Client: My target is a TrmB N-terminal domain-containing protein from Candidatus Marsarchaeota: MEEARPTIRHLRALGLSQSEAELYLAALTRGGGDAKSLSQTSGVPYGKVYTALKRLVEKGWLIEVEGFPKRYLPRSPKEAVKIHRNFLESKFAEAEKAVVEELEPLFEAKDQTEKPQVWLITGFDKVTARACSMILDAEREIEVAIPMLFPGLEEVLAVFKSKLGYSSLKIKILGSPDVVRSLPLYNSYDVEIRLVESMFGGGIVSDKSEAMILLSIEKNPIAVWAKHSALAEIAHTYFDYIWKSAKPLDTN

The starting nanobody is: QVQLVESGGGLVQPGGSLRLSCVDSRSLLSASVLNWYRQAPGKERELVAALSDSGRTIYADSVKGRFTISRDNAKNTVYLQMRDLKPEDTAVYYCNLLYLFPGDSSPWGQGTQVTVSS

Co-folded model of the target and the binder:
Amino acid sequence: MEEARPTIRHLRALGLSQSEAELYLAALTRGGGDAKSLSQTSGVPYGKVYTALKRLVEKGWLIEVEGFPKRYLPRSPKEAVKIHRNFLESKFAEAEKAVVEELEPLFEAKDQTEKPQVWLITGFDKVTARACSMILDAEREIEVAIPMLFPGLEEVLAVFKSKLGYSSLKIKILGSPDVVRSLPLYNSYDVEIRLVESMFGGGIVSDKSEAMILLSIEKNPIAVWAKHSALAEIAHTYFDYIWKSAKPLDTN
Amino acid sequence: QVQLVESGGGLVQPGGSLRLSCVDSRSLLSASVLNWYRQAPGKERELVAALSDSGRTIYADSVKGRFTISRDNAKNTVYLQMRDLKPEDTAVYYCNLLYLFPGDSSPWGQGTQVTVSS
Repeated sequence: MEEARPTIRHLRALGLSQSEAELYLAALTRGGGDAKSLSQTSGVPYGKVYTALKRLVEKGWLIEVEGFPKRYLPRSPKEAVKIHRNFLESKFAEAEKAVVEELEPLFEAKDQTEKPQVWLITGFDKVTARACSMILDAEREIEVAIPMLFPGLEEVLAVFKSKLGYSSLKIKILGSPDVVRSLPLYNSYDVEIRLVESMFGGGIVSDKSEAMILLSIEKNPIAVWAKHSALAEIAHTYFDYIWKSAKPLDTN
Repeated sequence: QVQLVESGGGLVQPGGSLRLSCVDSRSLLSASVLNWYRQAPGKERELVAALSDSGRTIYADSVKGRFTISRDNAKNTVYLQMRDLKPEDTAVYYCNLLYLFPGDSSPWGQGTQVTVSS
């Protein structure tokens, strides 16, 4: 007798309401039923039964059988727990995404009274993402120093190429010989490319207000990023220093 | 388990319209750079459109004025609205999300075929 009934407490721990737990247990006891019979067996008021049954079907504990009246069959506890777990994982992922998307900007907005934050960026995928974001947002000028080929450069260069169709932007590119040979870009009115045999590091400066500076480009790159005019000016000054002595690429 | 899923492709006559969709339950659209690429047979994959996390857009010269990239954060969906389609637009279209915060970006999906023929 006592082995035949799971505790309501455990069903509630899995995320069922009191009414949902009682209705599922009633469906197990009866082998199914319509809303009225399940209400009577469970003791759940008829006014609440329809909503709870609908949620139990959605969560995978009951199977709705079409008819007049509709009938509800219990899924085995083994199968129901498995389906419900997947339902909960999906709902958690959806809620997690929404919470971060909606609230992270609020957290970041409260920090705007402070002078700009400097962030460490690690990994080729994150350097690529930030580079693409900076290029897309640039309005007046971009200065880029590319010391070597690296994973993700293709995506960055694709964004560069498409950005050139927006002709208000001036672009300066410092590259090593291997990098310059691989560029899908040429000198033009808005794009100037210069060669340097080796350079200390790399980076991007946009609109003299935002900079990303590569500190390491080894197996896992490390960069510093900030929207800060002082950091951008330092990076620009170093870029300009190298630029002045870099070899211009021949124009056609 | 499920990563990027592109849909909405198909066969269309020249001058027609299609809207491509891309769903990714693993990445945040508002914290990502969003891209559409295409690859025609025997050609390199090319960028078609990009949308920055701040809402700036760019397009390849070949599609400017005809294509529009957008996002719907509530549906976790990226769109590419294609109008005035041409035979040259025939390709497999891929979406790509570059997530700006720590954590894995989604790998490339299988894409959706767009075929423009008379």

How does it sit?

Consultant: Numbering runs sequentially along each chain, not by an antibody scheme. The binder's CDR2 covers target Leu136 and hydrogen-bonds to Ser133 and Asp137. CDR3 lies along the same helix, from Lys126 to Cys132, while the framework reaches target Ala158, Val159 and Tyr166. All structures and binding effects here are computational estimates that experiments would have to confirm.

Client: Taking that as the template, what about asparagine in place of Ser52, lysine in place of Arg56 and threonine in place of Phe101?

Consultant: Ser52 contacts target Leu136 and Asp137, Arg56 pairs with Glu139, and Phe101's backbone bonds to Lys126. This mutant is predicted to bind much more weakly. Those contacts survive, but the binder shifts, separating its Ile58 from target Val159 and its Gly103 from Lys126. No single change can be blamed.

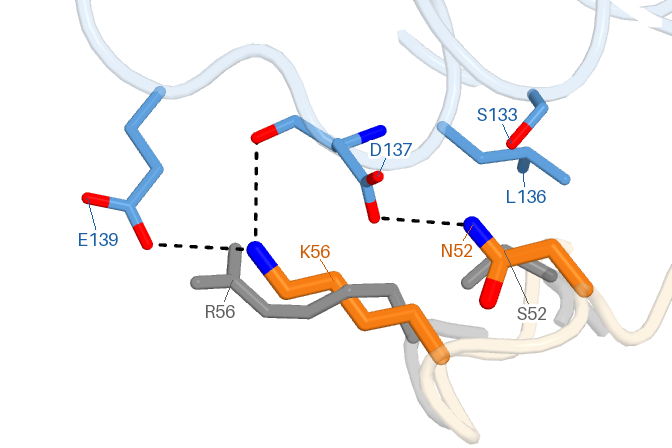
Lys56 and Asn52 near target Leu136, Asp137 and Glu139, with old side chains gray, new ones orange and target residues blue. The close-ups each come from a single predicted structure, whose polar contacts are dashed; a bond that most other predictions lack is treated as absent in the text.

Client: And glutamine in place of Leu28, phenylalanine in place of Leu100 and isoleucine in place of Gly103?

Consultant: Leu28 has no stable partner, Leu100 rests against target Ala129 and Arg130, and Gly103's backbone bonds to Lys126. The mutant is predicted to bind far more weakly, with no reliable placement. Added bulk may crowd CDR3.

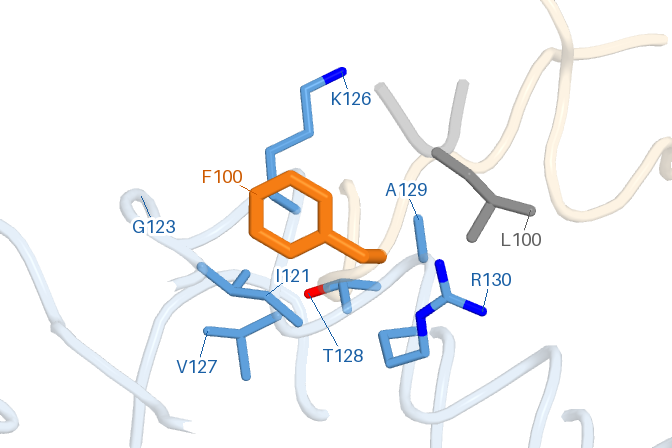
Phe100 overlaid on the template's pose, near target Lys126, Ala129 and Arg130.

Client: What about asparagine in place of Ser106?

Consultant: Ser106 makes no lasting contact, and the mutant is predicted to bind about as tightly. Asn106 hydrogen-bonds to target Asp125's backbone, and in a shifted pose binder Asp104 takes over Gly103's bond to Lys126. That looks like an even trade, and the template stays.

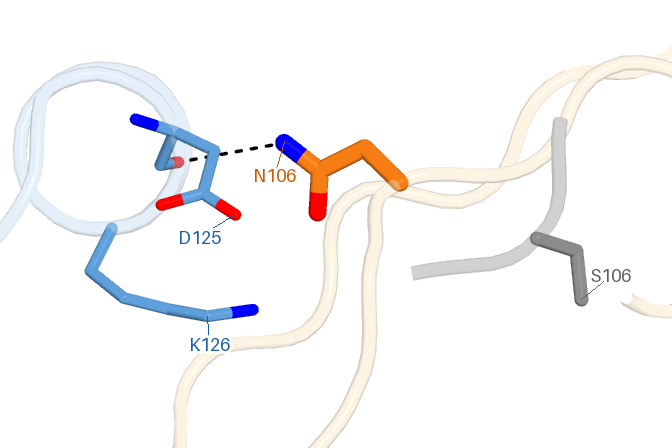
Asn106 beside target Asp125 and Lys126.

Client: Arginine in place of Ser54, lysine in place of Arg56 and serine in place of Pro102?

Consultant: Ser54 hydrogen-bonds to target Asp137, Arg56 contacts Asp137 and Glu139, and Pro102 grazes Lys126. Together the changes are predicted to make it bind more tightly, so all three enter the template. Arg54 forms salt bridges with target Asp137 and Glu210 and bonds to Ser133, while Lys56 keeps the Glu139 bridge. The new charge pairs plausibly outweigh repulsion from target Arg130 and Lys227 and lost contacts with Lys163 and Lys126, though no change is isolated.

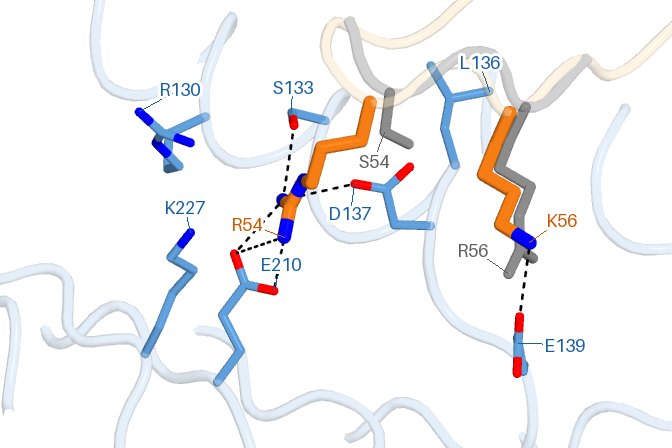
Arg54 and Lys56 among target Ser133, Asp137, Glu139 and Glu210.

Client: Threonine in place of Ser52, phenylalanine in place of Tyr99 and arginine in place of Leu100?

Consultant: Ser52 contacts target Leu136 and Asp137, Tyr99 only brushes the helix, and Leu100 covers Ala129 and Arg130. This one is predicted to bind much more weakly, without a dependable pose. A positive charge beside target Arg130 could contribute.

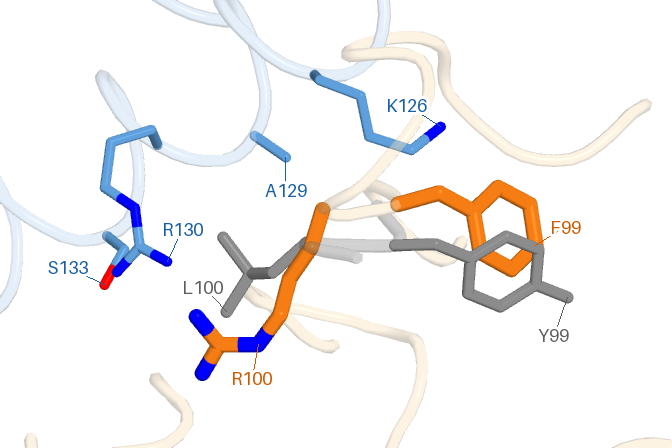
Arg100 and Phe99 overlaid on the template's pose, near target Lys126, Ala129 and Arg130.

Client: Suppose we put tyrosine in place of Arg54, tyrosine in place of Thr57 and glutamate in place of Gly103?

Consultant: Arg54 bridges target Asp137 and Glu210, Thr57 skims Tyr166, and Gly103 bonds to Lys126. The mutant is predicted to bind far more weakly. Tyr54 lies against Asp137 and Lys227 but cannot form salt bridges, and Glu103 hardly reaches Lys126. New bonds to target Lys115 apparently fail to offset this and the lost packing on Cys132 and Val159.

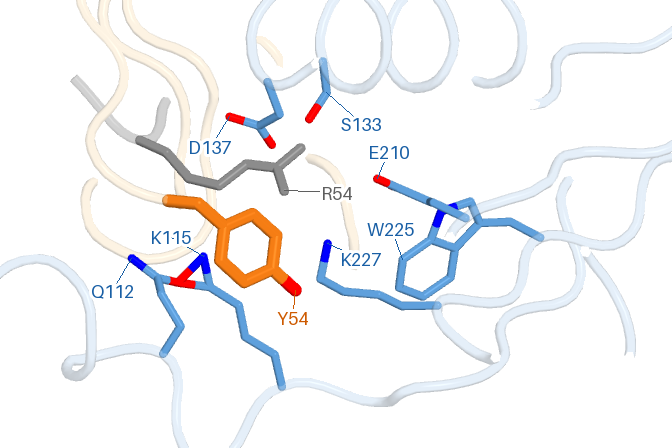
Tyr54 near target Asp137, Glu210 and Lys227.

Client: Lysine in place of Arg54, valine in place of Tyr59 and arginine in place of Ser102?

Consultant: Arg54 holds those bridges, while Tyr59 lightly touches target Ser162 and Tyr166, and Ser102 grazes Lys126. It is predicted to bind about as tightly, leaving the template unchanged. Lys54 rests on Asp137 without either bridge, and other contacts fade, although binder Ile58 regains target Lys163. The contacts don't explain the tie, but it suggests those bridges are not essential.

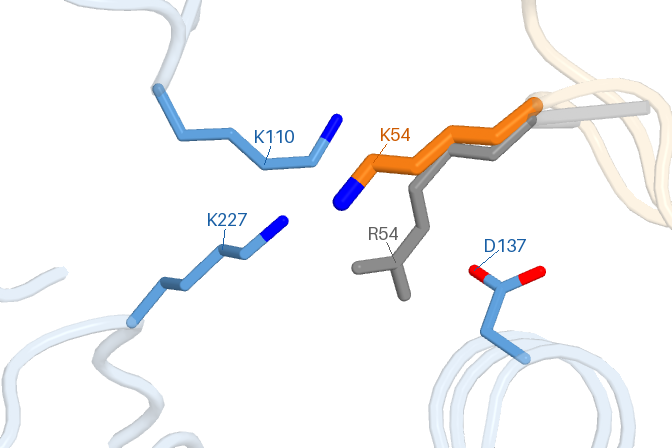
Lys54 near target Lys110, Asp137 and Lys227.

Client: Just aspartate in place of Gly103?

Consultant: Gly103 has its backbone bond to target Lys126. The mutant is predicted to bind neither more tightly nor more weakly, and is not kept. Asp103 forms a salt bridge with Lys126 instead, while binder Phe101 leaves target Trp119, so gains and losses may cancel.

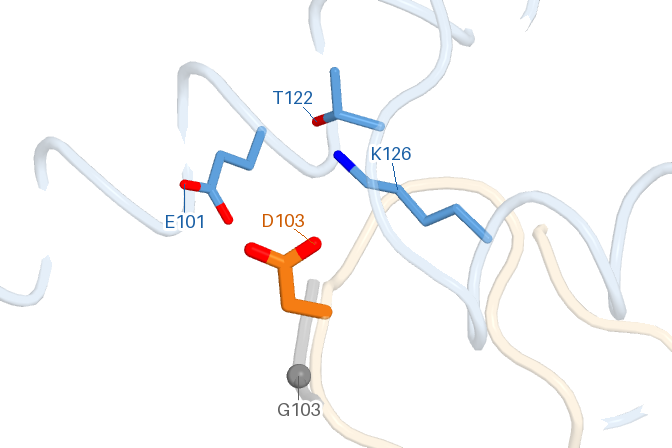
Asp103 beside target Lys126.

Client: Aspartate in place of Ser52, glycine in place of Asp53 and valine in place of Leu100?

Consultant: Ser52 and Asp53 hydrogen-bond to target Asp137 and Ser133 respectively, and Leu100 meets Ala129 and Arg130. That combination is predicted to bind much more weakly, and its placement is uncertain. Asp52 might repel Asp137, and glycine has no side chain to offer Ser133.

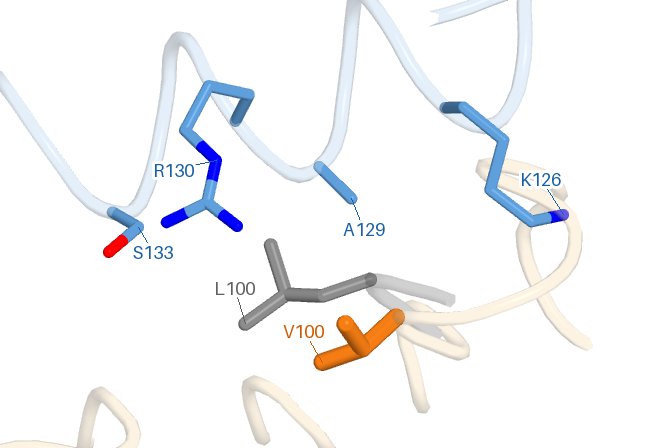
Val100 overlaid on the template's pose, near target Ala129 and Arg130.

Client: Tryptophan in place of Leu98?

Consultant: Leu98 sits against target Ala129 and Cys132. With this change alone, the nanobody is predicted to bind far more weakly. Trp98 keeps both partners and reaches Glu155, but binder Val33 loses target Cys132. The large ring probably disturbs a snug fit.

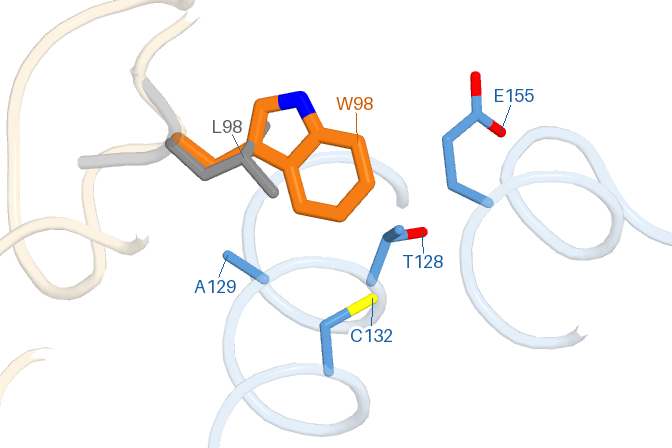
Trp98 among target Ala129, Cys132 and Glu155.

Client: Leucine in place of Asp53, proline in place of Arg54 and isoleucine in place of Leu100?

Consultant: Asp53 and Arg54 both bond to target Ser133, Arg54 adds its bridges, and Leu100 contacts Ala129 and Arg130. The mutant is predicted to bind much more weakly, and no trustworthy pose emerges. Stripping polar groups from CDR2 is one plausible cause.

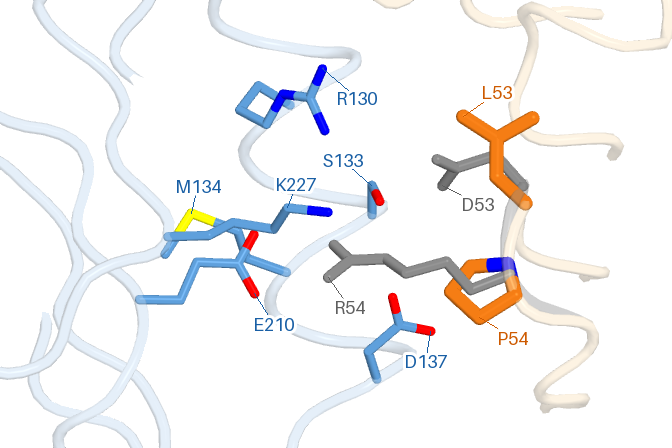
Pro54 and Leu53 overlaid on the template's pose, near target Ser133, Asp137 and Glu210.

Client: Proline in place of Arg54, valine in place of Ile58 and glycine in place of Ser102?

Consultant: Arg54 pairs with target Asp137 and Glu210, Ile58 nestles among Leu136, Val159, Ser162 and Tyr166, and Ser102 skims Lys126. Again it is predicted to bind far more weakly, with no clear placement. Proline may distort CDR2, and valine may underfill Ile58's site.

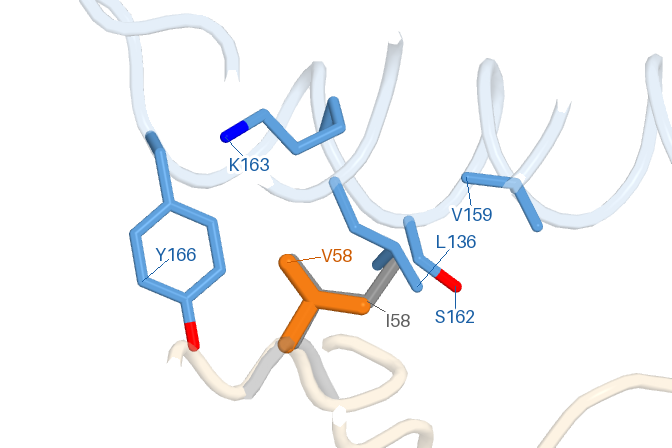
Val58 near target Leu136, Val159 and Tyr166.

Client: Arginine in place of Ser105?

Consultant: Ser105 bonds to target Asp125 through its backbone. This mutant is predicted to bind more tightly and becomes the template. Arg105 lies against Asp125 and forms salt bridges with it and Glu155. Its long, positive side chain likely suits that acidic pair.

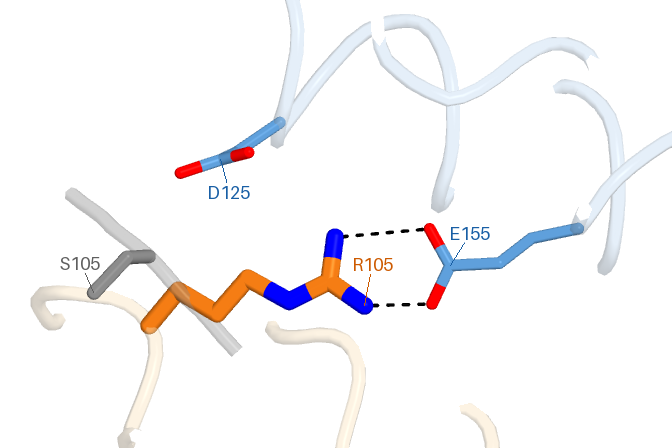
Arg105 with target Asp125 and Glu155.

Client: Leucine in place of Val33, proline in place of Tyr59 and phenylalanine in place of Gly103?

Consultant: Val33 touches target Cys132 and Ser133, while the backbones of Tyr59 and Gly103 bond to Tyr166 and Lys126 respectively. The mutant is predicted to bind much more weakly, lacking a credible pose. Crowding, or proline's missing backbone hydrogen, could be responsible.

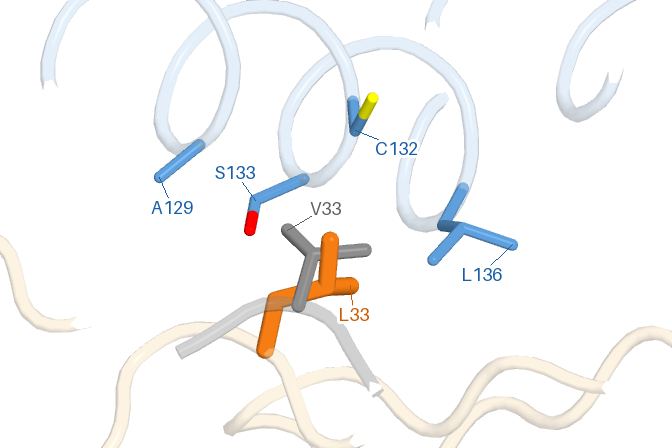
Leu33 near target Cys132, Ser133 and Leu136.

Client: Which design comes out best?

Consultant: The one carrying Arg54, Lys56, Ser102 and Arg105, which has a confidently modelled interface and is predicted to bind more tightly than the start: QVQLVESGGGLVQPGGSLRLSCVDSRSLLSASVLNWYRQAPGKERELVAALSDRGKTIYADSVKGRFTISRDNAKNTVYLQMRDLKPEDTAVYYCNLLYLFSGDRSPWGQGTQVTVSS

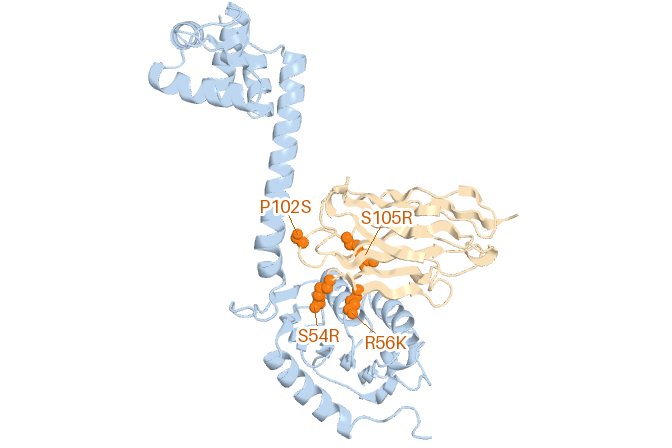
The final complex, with the target pale blue, the binder pale orange and changed side chains as orange spheres.

Client: So what does this target want?

Consultant: The predictions favor a compact hydrophobic center: binder Val33, Leu98 and Leu100 along target Ala129 to Ser133, and Ile58 against Leu136 and Tyr166. Around it, they favor polar Ser52 and Asp53 facing target Asp137 and Ser133, and positive side chains at 54, 56 and 105 facing Asp137, Glu210, Glu139, Asp125 and Glu155. The clearest case is Arg105, the only gain isolated by a single change.

They argue against tryptophan at 98. Mutants altering Ser52 or Leu100, or putting proline or tyrosine at 54, also all fare much worse, though always with other changes present that may share the blame.